The target is the bacterial damage-inducible protein DinB.

Target sequence: MTIAETLLPELDQEMATTRRLLERVPSEKGQWKPHPKSFALGHLAQHVSRLPGWITIAMRETELNLADGVDYTFETIETLLAEFDGNVREARDAITAARDEDFAAPWSLTYGDQVLFTAPRSVIVRQGISHLIHHRGQLTVYLRLIGVPIPSIYGPTADEEWQPRGA

Starting minibinder sequence: SELARELYAAAVDLVDNGVTKESFNRVIDLTVALRKENPSEETDQTVMGVFRRLWTNAPSDSPFAFLLHH

Predicted starting complex, target first:
Amino acid sequence: MTIAETLLPELDQEMATTRRLLERVPSEKGQWKPHPKSFALGHLAQHVSRLPGWITIAMRETELNLADGVDYTFETIETLLAEFDGNVREARDAITAARDEDFAAPWSLTYGDQVLFTAPRSVIVRQGISHLIHHRGQLTVYLRLIGVPIPSIYGPTADEEWQPRGA
Amino acid sequence: SELARELYAAAVDLVDNGVTKESFNRVIDLTVALRKENPSEETDQTVMGVFRRLWTNAPSDSPFAFLLHH
């Protein structure tokens, strides 16, 4: 099996699960925080929606330059879902098109003309997926704290009995 | 190395006390200095770990976006 063939089933499952959680985010609560040092709900949701784009950057670019970054501002959940869907499609296409040697190629984080670190693309792709799952876990706690029902993720929740998805 | 320890301390300070132009530039300057002193895979792993910490733990803003506030 190629690296892409091993990643794609995981990607599809995790992104579908993540989408179901993002659908629950109330647009009007975007500025809410559980603590002054924590992300606002809208920023956390937006970060989750943008993390699949990290995979695409890792596979299709040679670097990410931090000097070219963008501000995060919360919009509506409809906007975040559209962004998430587009980012997932692009990430999936980038992985599907990749050969094993593409995953071994070097990739760099830069700032202006300075290289901050270099690592194989496979490492960056794996970190992107893990990072999304970590923040998705945080998002479930945020939603619980504001009384929003949480969908089934790897099994039932207090709000949703386990049912096979896609049936 | 001493630069690696300074870099780690600067990253912790940035997370604990918030991102400023000064705290962000400190992390960048120490990263560049460390890479100049020891251009190696070990340095890349150290710096990658530092930036992973920043991405995961930055206060109030998305971890990635905080690197661009200054």

Nothing here is measured: the structures and the effects on binding are all computed predictions.

In trial 1, the binder edit F66→R seems to help predicted binding. The phenylalanine, in helix 4, has no stable contact with the target. The arginine lies against target G69 and V70, hydrogen-bonds to the G69 backbone and forms a salt bridge with target D71. A long, positive side chain plausibly suits this acidic loop, although the pose also shifts and binder S60 gains a hydrogen bond to target H43. The edit is carried forward, and this variant becomes the running best.

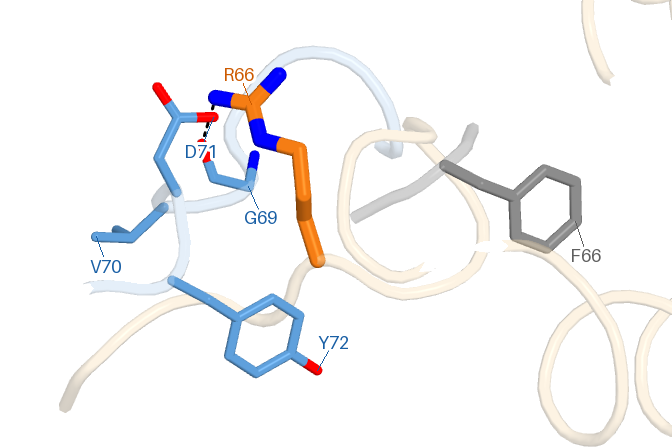
F66→R near target G69, V70, D71 and Y72, with the old binder laid onto the new pose, the old side chain gray, the new one orange and target residues blue. Throughout, dashed lines are the polar contacts of just the one model drawn; the text counts only contacts that most of the models share.

In trial 2, the R66→Y variant is predicted to bind the target worse than the running best. Tyrosine only grazes target V70 and D71, the salt bridge and the hydrogen bond to target G69 disappear, and the pose moves. With both aromatic residues ranking below arginine, this position appears to need charge or reach more than a ring. R66 stays.

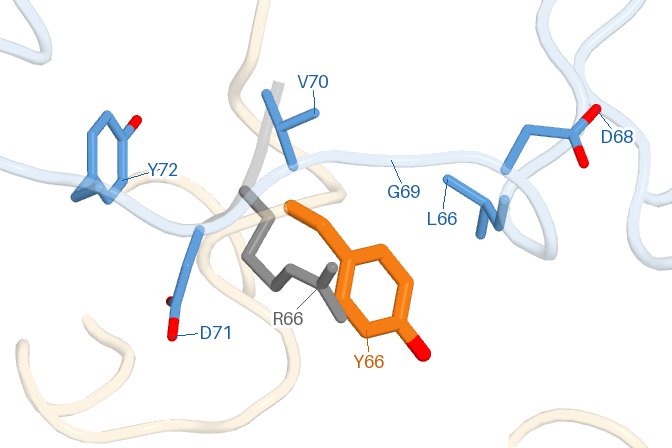
R66→Y beside target L66 and the loop from D68 to Y72.

In trial 3, the D44→L variant's predicted affinity sinks far below the running best. Binder D44, in helix 3, rests against target F117 and T118 and hydrogen-bonds to the T118 backbone. Leucine is similar in size but cannot make that bond, which may leave a polar group on the target strand without a partner. The variant cannot be placed reliably, so its contacts are unknown, and it is dropped.

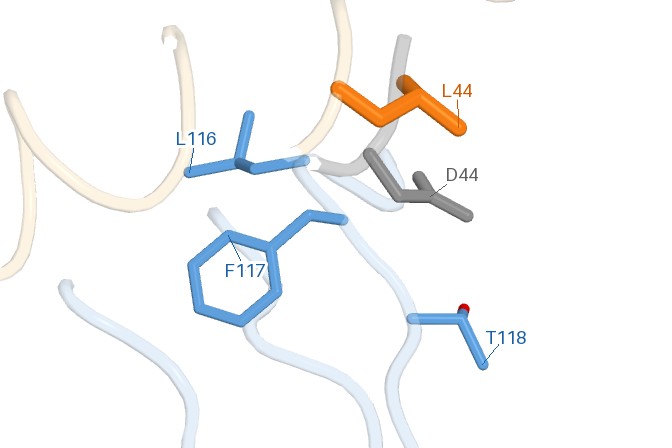
D44→L near target L116, F117 and T118, with the variant laid onto the earlier design's pose.

In trial 4, R35→W seems to hurt predicted binding badly. The arginine, in binder helix 2, lies along target V115 and L116, whereas tryptophan hardly reaches V115. Binder D44 also loses its contact with target F117, and binder W55 leaves target L109. A broad, rigid ring probably cannot follow the strand as a flexible arginine does, and R35 is kept.

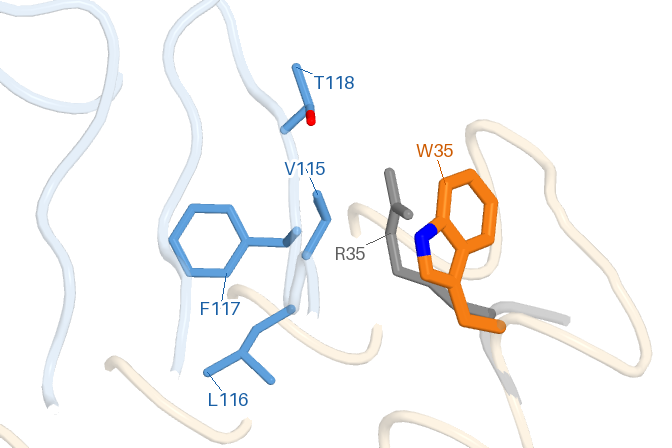
R35→W against the target strand from V115 to T118.

In trial 5, the D44→N variant is expected to bind about as well as the running best. Asparagine keeps the hydrogen bond to the backbone of target T118 but gives up the packing against F117 and T118 as the pose shifts. Set beside the leucine result, this suggests that the hydrogen bond matters more than the negative charge. The running best retains D44.

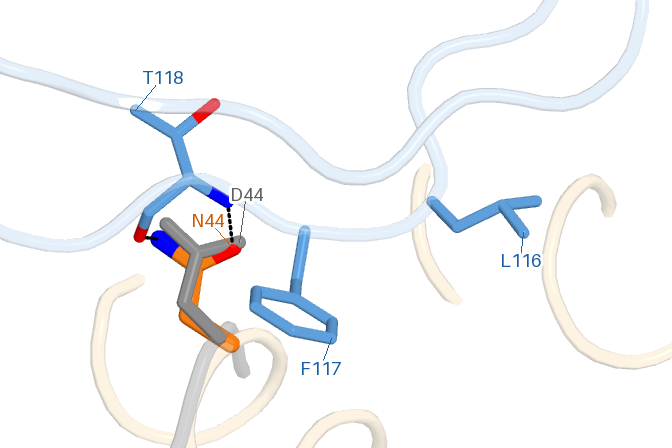
D44→N next to target L116, F117 and T118.

In trial 6, the P59→F variant's computed affinity falls below the running best. In the binder loop after helix 3, proline and phenylalanine alike only brush target F39. The pose shifts, binder W55 loses target L109 and F117, and binder S60 loses its hydrogen bond to target H43. The ring seems to disturb its neighbours without finding a useful contact of its own, and the edit is set aside.

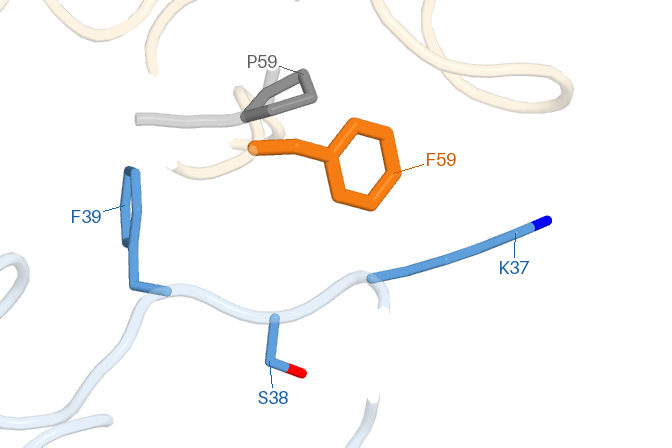
P59→F beside target K37, S38 and F39.

In trial 7, I28→W appears to do severe harm to predicted binding. The isoleucine, in binder helix 2, fits against target Y111 and L116, and no dependable pose emerges with tryptophan in its place. Both residues are hydrophobic, so the likely trouble is too much bulk for this part of the target's strands. I28 remains.

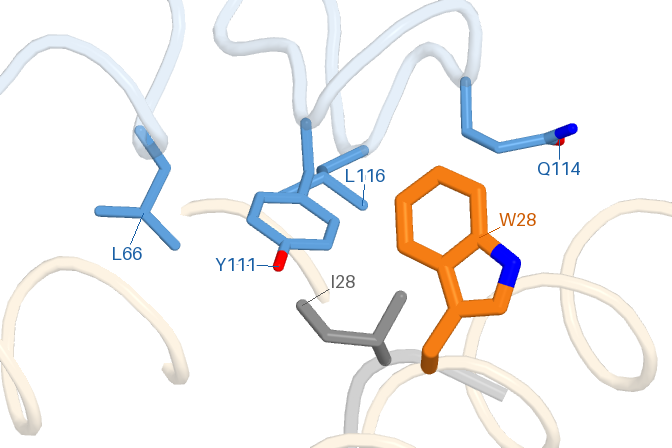
I28→W among target L66, Y111, Q114 and L116, with the variant laid onto the earlier design's pose.

In trial 8, the P63→Y variant and the running best are predicted to bind about equally. Proline, at the start of binder helix 4, makes only a glancing contact with target L66, and tyrosine does no more with target D71. In the shifted pose, binder H69 gains target F39 and H47, while binder S60 loses its bond to target H43. These changes may offset one another, and the edit is not carried forward.

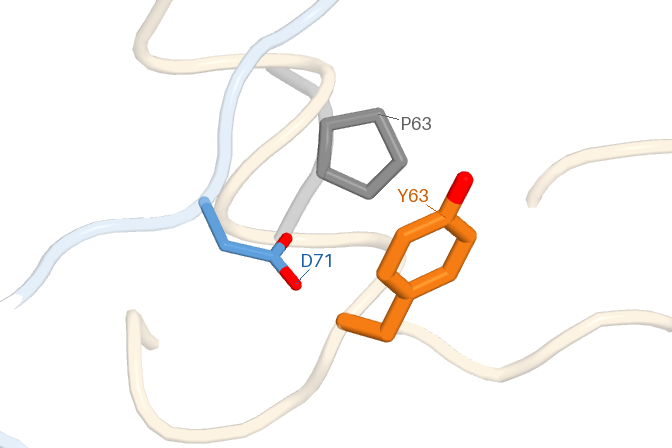
P63→Y near target D71, with the old binder laid onto the new pose.

In trial 9, the F51→V variant's modelled affinity drops below the running best. From helix 3, binder F51 covers a hydrophobic patch formed by target L109, L116 and F117. Valine still meets L109 and F117 but misses L116, and binder W55 comes away from target F117. The smaller side chain probably leaves the patch underfilled, and F51 is retained.

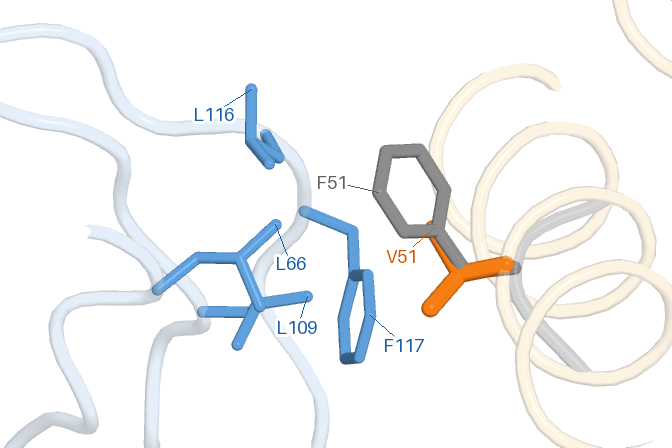
F51→V facing target L66, L109, L116 and F117.

In trial 10, R35→D seems to weaken predicted binding greatly. Whereas arginine stretches along target V115 and L116, the aspartate variant has no trustworthy placement from which to read contacts. A short acidic side chain offers little nonpolar surface to those residues, though the effects of length and charge cannot be separated here. The running best is unchanged.

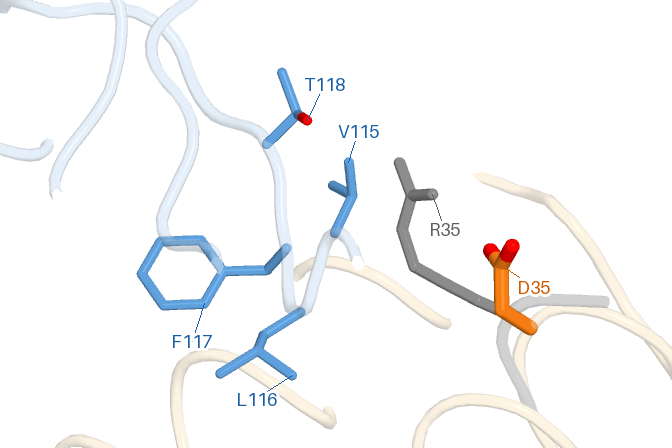
R35→D alongside target V115, L116, F117 and T118.

In trial 11, the R35→L variant is predicted to bind the target far worse. Leucine is chemically compatible with target V115 and L116, the residues that arginine touches, yet this complex also has no reliable pose. Hydrophobic character alone appears insufficient. Arginine's polar tip may contribute, since it hydrogen-bonds to the V115 backbone in the starting design, although that bond is not evident in the running best. R35 stays.

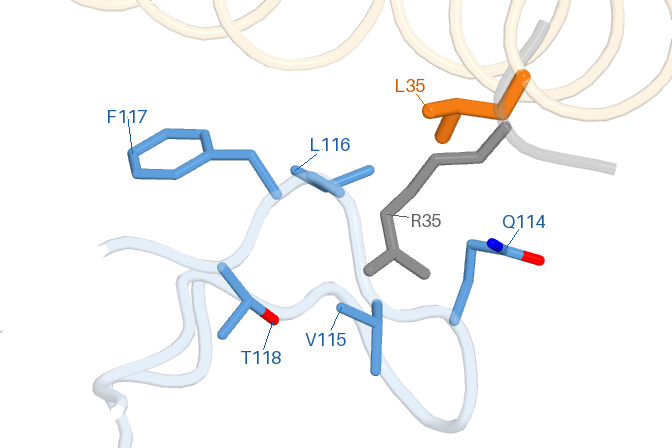
R35→L by the target strand from Q114 to T118.

In trial 12, the A65→L variant's expected affinity sinks below the running best. In binder helix 4, alanine sits against target F39 and makes a backbone hydrogen bond to target Y72. Leucine loses that bond and only skims F39, while binder S60 parts from target H43 and Y72. A small residue may let this stretch approach the target more closely, and A65 is kept.

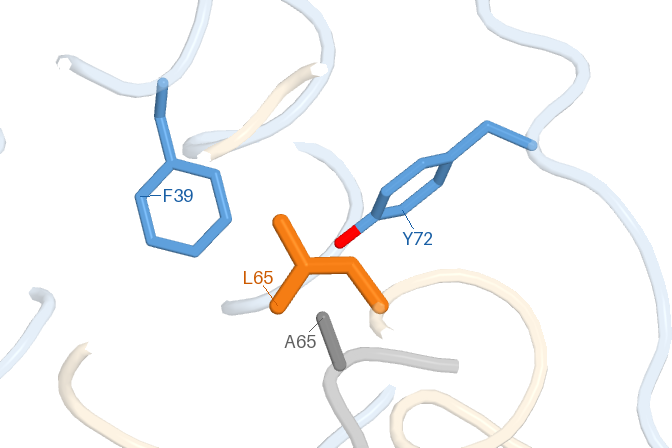
A65→L with target F39 and Y72.

In trial 13, L67→F seems not to matter for predicted binding. The leucine, in binder helix 4, touches target H47, R50, L51 and W54, and its backbone hydrogen-bonds to that of target V70. Phenylalanine keeps W54 but otherwise moves to target L64, L66 and L109, without the backbone bond. This looks like an even trade between largely hydrophobic surfaces, and the edit is not adopted.

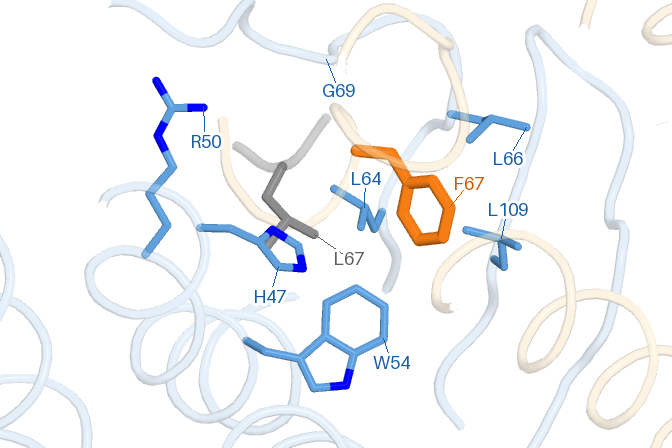
L67→F amid target H47, R50, W54, L64, L66, G69 and L109.

In trial 14, the R35→A variant is computed to bind worse than the running best. Alanine loses the packing against target V115 and L116 and finds no lasting contact in its place. The penalty is smaller than with tryptophan, aspartate or leucine, which suggests that an ill-suited side chain here costs more than simply trimming the arginine away. R35 again remains.

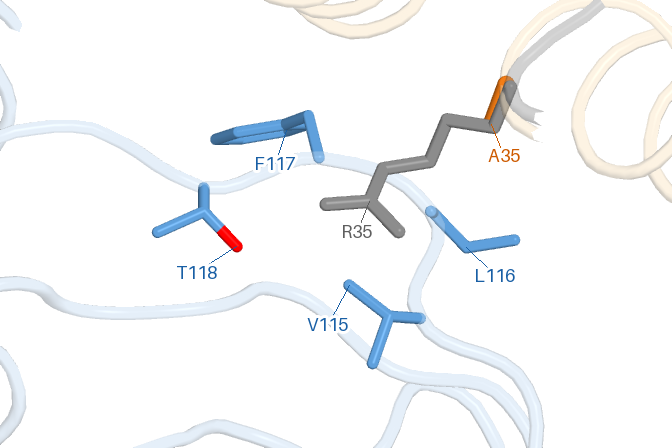
R35→A opposite target V115 through T118.

In trial 15, the F51→L variant's predicted affinity falls short of the running best. Leucine holds target L116 and F117 but loses L109, and binder W55 loses both L109 and F117. Valine and leucine each miss a different part of the patch, so the aromatic ring probably supplies the breadth to span it and may also support W55. F51 stays in place.

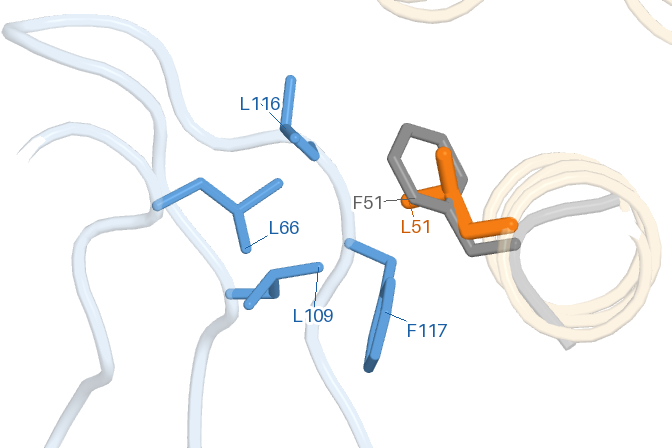
F51→L over target L66, L109, L116 and F117.

In trial 16, T56→L seems to improve predicted binding. Threonine, late in binder helix 3, touches target H134, and leucine reaches both H131 and H134. Along the same helix, binder V47, M48 and F51 gain contacts with target L116, Q127 and L66 respectively, though helix 4 gives up some of its own, including the bond from A65 to target Y72. The larger nonpolar side chain may cover the histidine rings better and help seat helix 3. This variant becomes the running best.

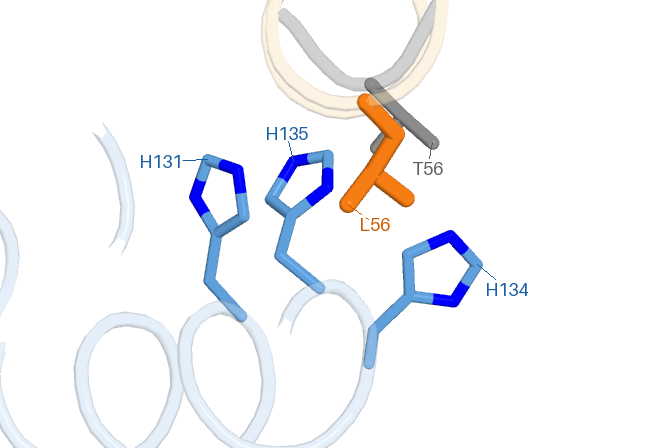
T56→L beside target H131, H134 and H135.

In trial 17, the A11→G variant is predicted to bind about as well as the new running best. Neither residue makes a persistent target contact from this position in binder helix 1. Glycine generally makes a helix less stable, but no such cost shows in the outcome. The running best keeps A11.

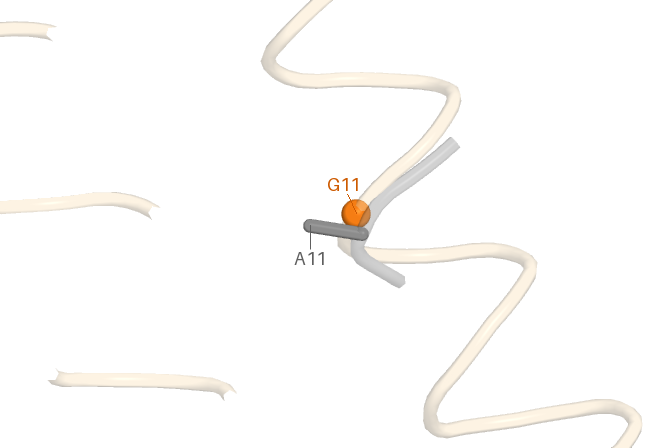
A11→G in the binder, with no target residue close enough to be drawn.

In trial 18, the L67→Y variant's modelled affinity rises above the running best. With T56→L in place, binder L67 only lightly touches target L66, A67 and Y111, whereas tyrosine settles against target A67 and G69. Binder R66 exchanges its packing against target V70 for a hydrogen bond between their backbones, and binder H70 gains contact with V70. The flat ring may lie well on these small loop residues. Phenylalanine makes no clear difference in trial 13, but that is in a different background, so the comparison does not isolate the hydroxyl. The edit is carried forward.

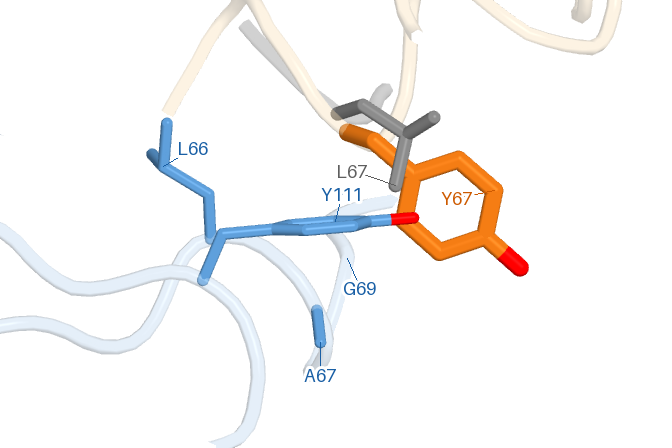
L67→Y near target L66, A67, G69 and Y111.

In trial 19, P59→E appears to make little difference to predicted binding. Proline scarcely meets target K37 and F39, while glutamate lies against S38 and F39 and hydrogen-bonds to the F39 backbone and to target Q138. Binder S60 loses its contact with F39. The contacts do not explain why the added bonds bring no gain, and P59 is retained.

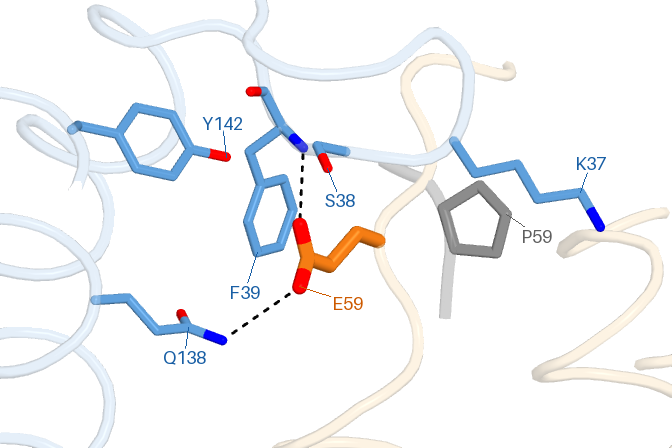
P59→E with target K37, S38, F39, Q138 and Y142.

The best design overall combines F66→R, T56→L and L67→Y. It ranks far above the starting design in predicted binding, and its interface is modelled with confidence.

Final sequence: SELARELYAAAVDLVDNGVTKESFNRVIDLTVALRKENPSEETDQTVMGVFRRLWLNAPSDSPFARYLHH

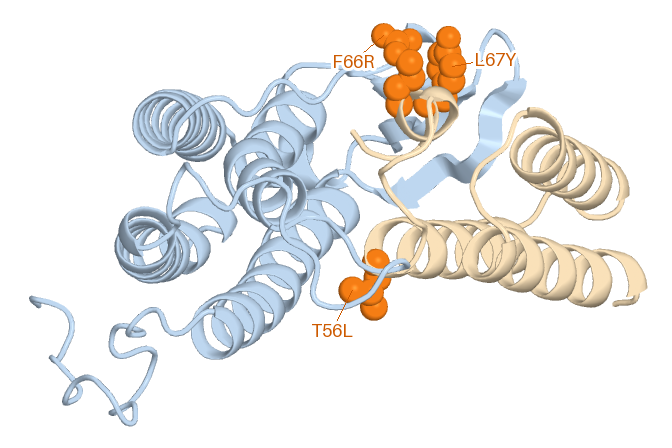
The whole final complex, with the target pale blue, the binder pale orange and the side chains that differ from the start as orange spheres.

The predictions favor a binder that lays well-sized hydrophobic side chains across the target's strands. Binder I28 meets target Y111 and L116, and an aromatic F51 spans target L109 and L116. Binder M48 and W55 extend this surface around target F117, though neither is tested by an edit. Along the same strand, position 35 does best with a long, flexible arginine against target V115 and L116. Position 44 appears to need a hydrogen-bond partner for the backbone of target T118, either aspartate or asparagine.

Away from the strands, the predictions favor leucine at binder position 56 against target H134, arginine at 66 to pair with target D71, and tyrosine at 67 over target A67 and G69. The binder changes to avoid are tryptophan at 28, leucine at 44 or 65, smaller aliphatic residues at 51, phenylalanine at 59, an aromatic ring at 66 and any of the tested replacements for R35. Glycine at 11, glutamate at 59 and tyrosine at 63 are tolerated but bring no predicted gain.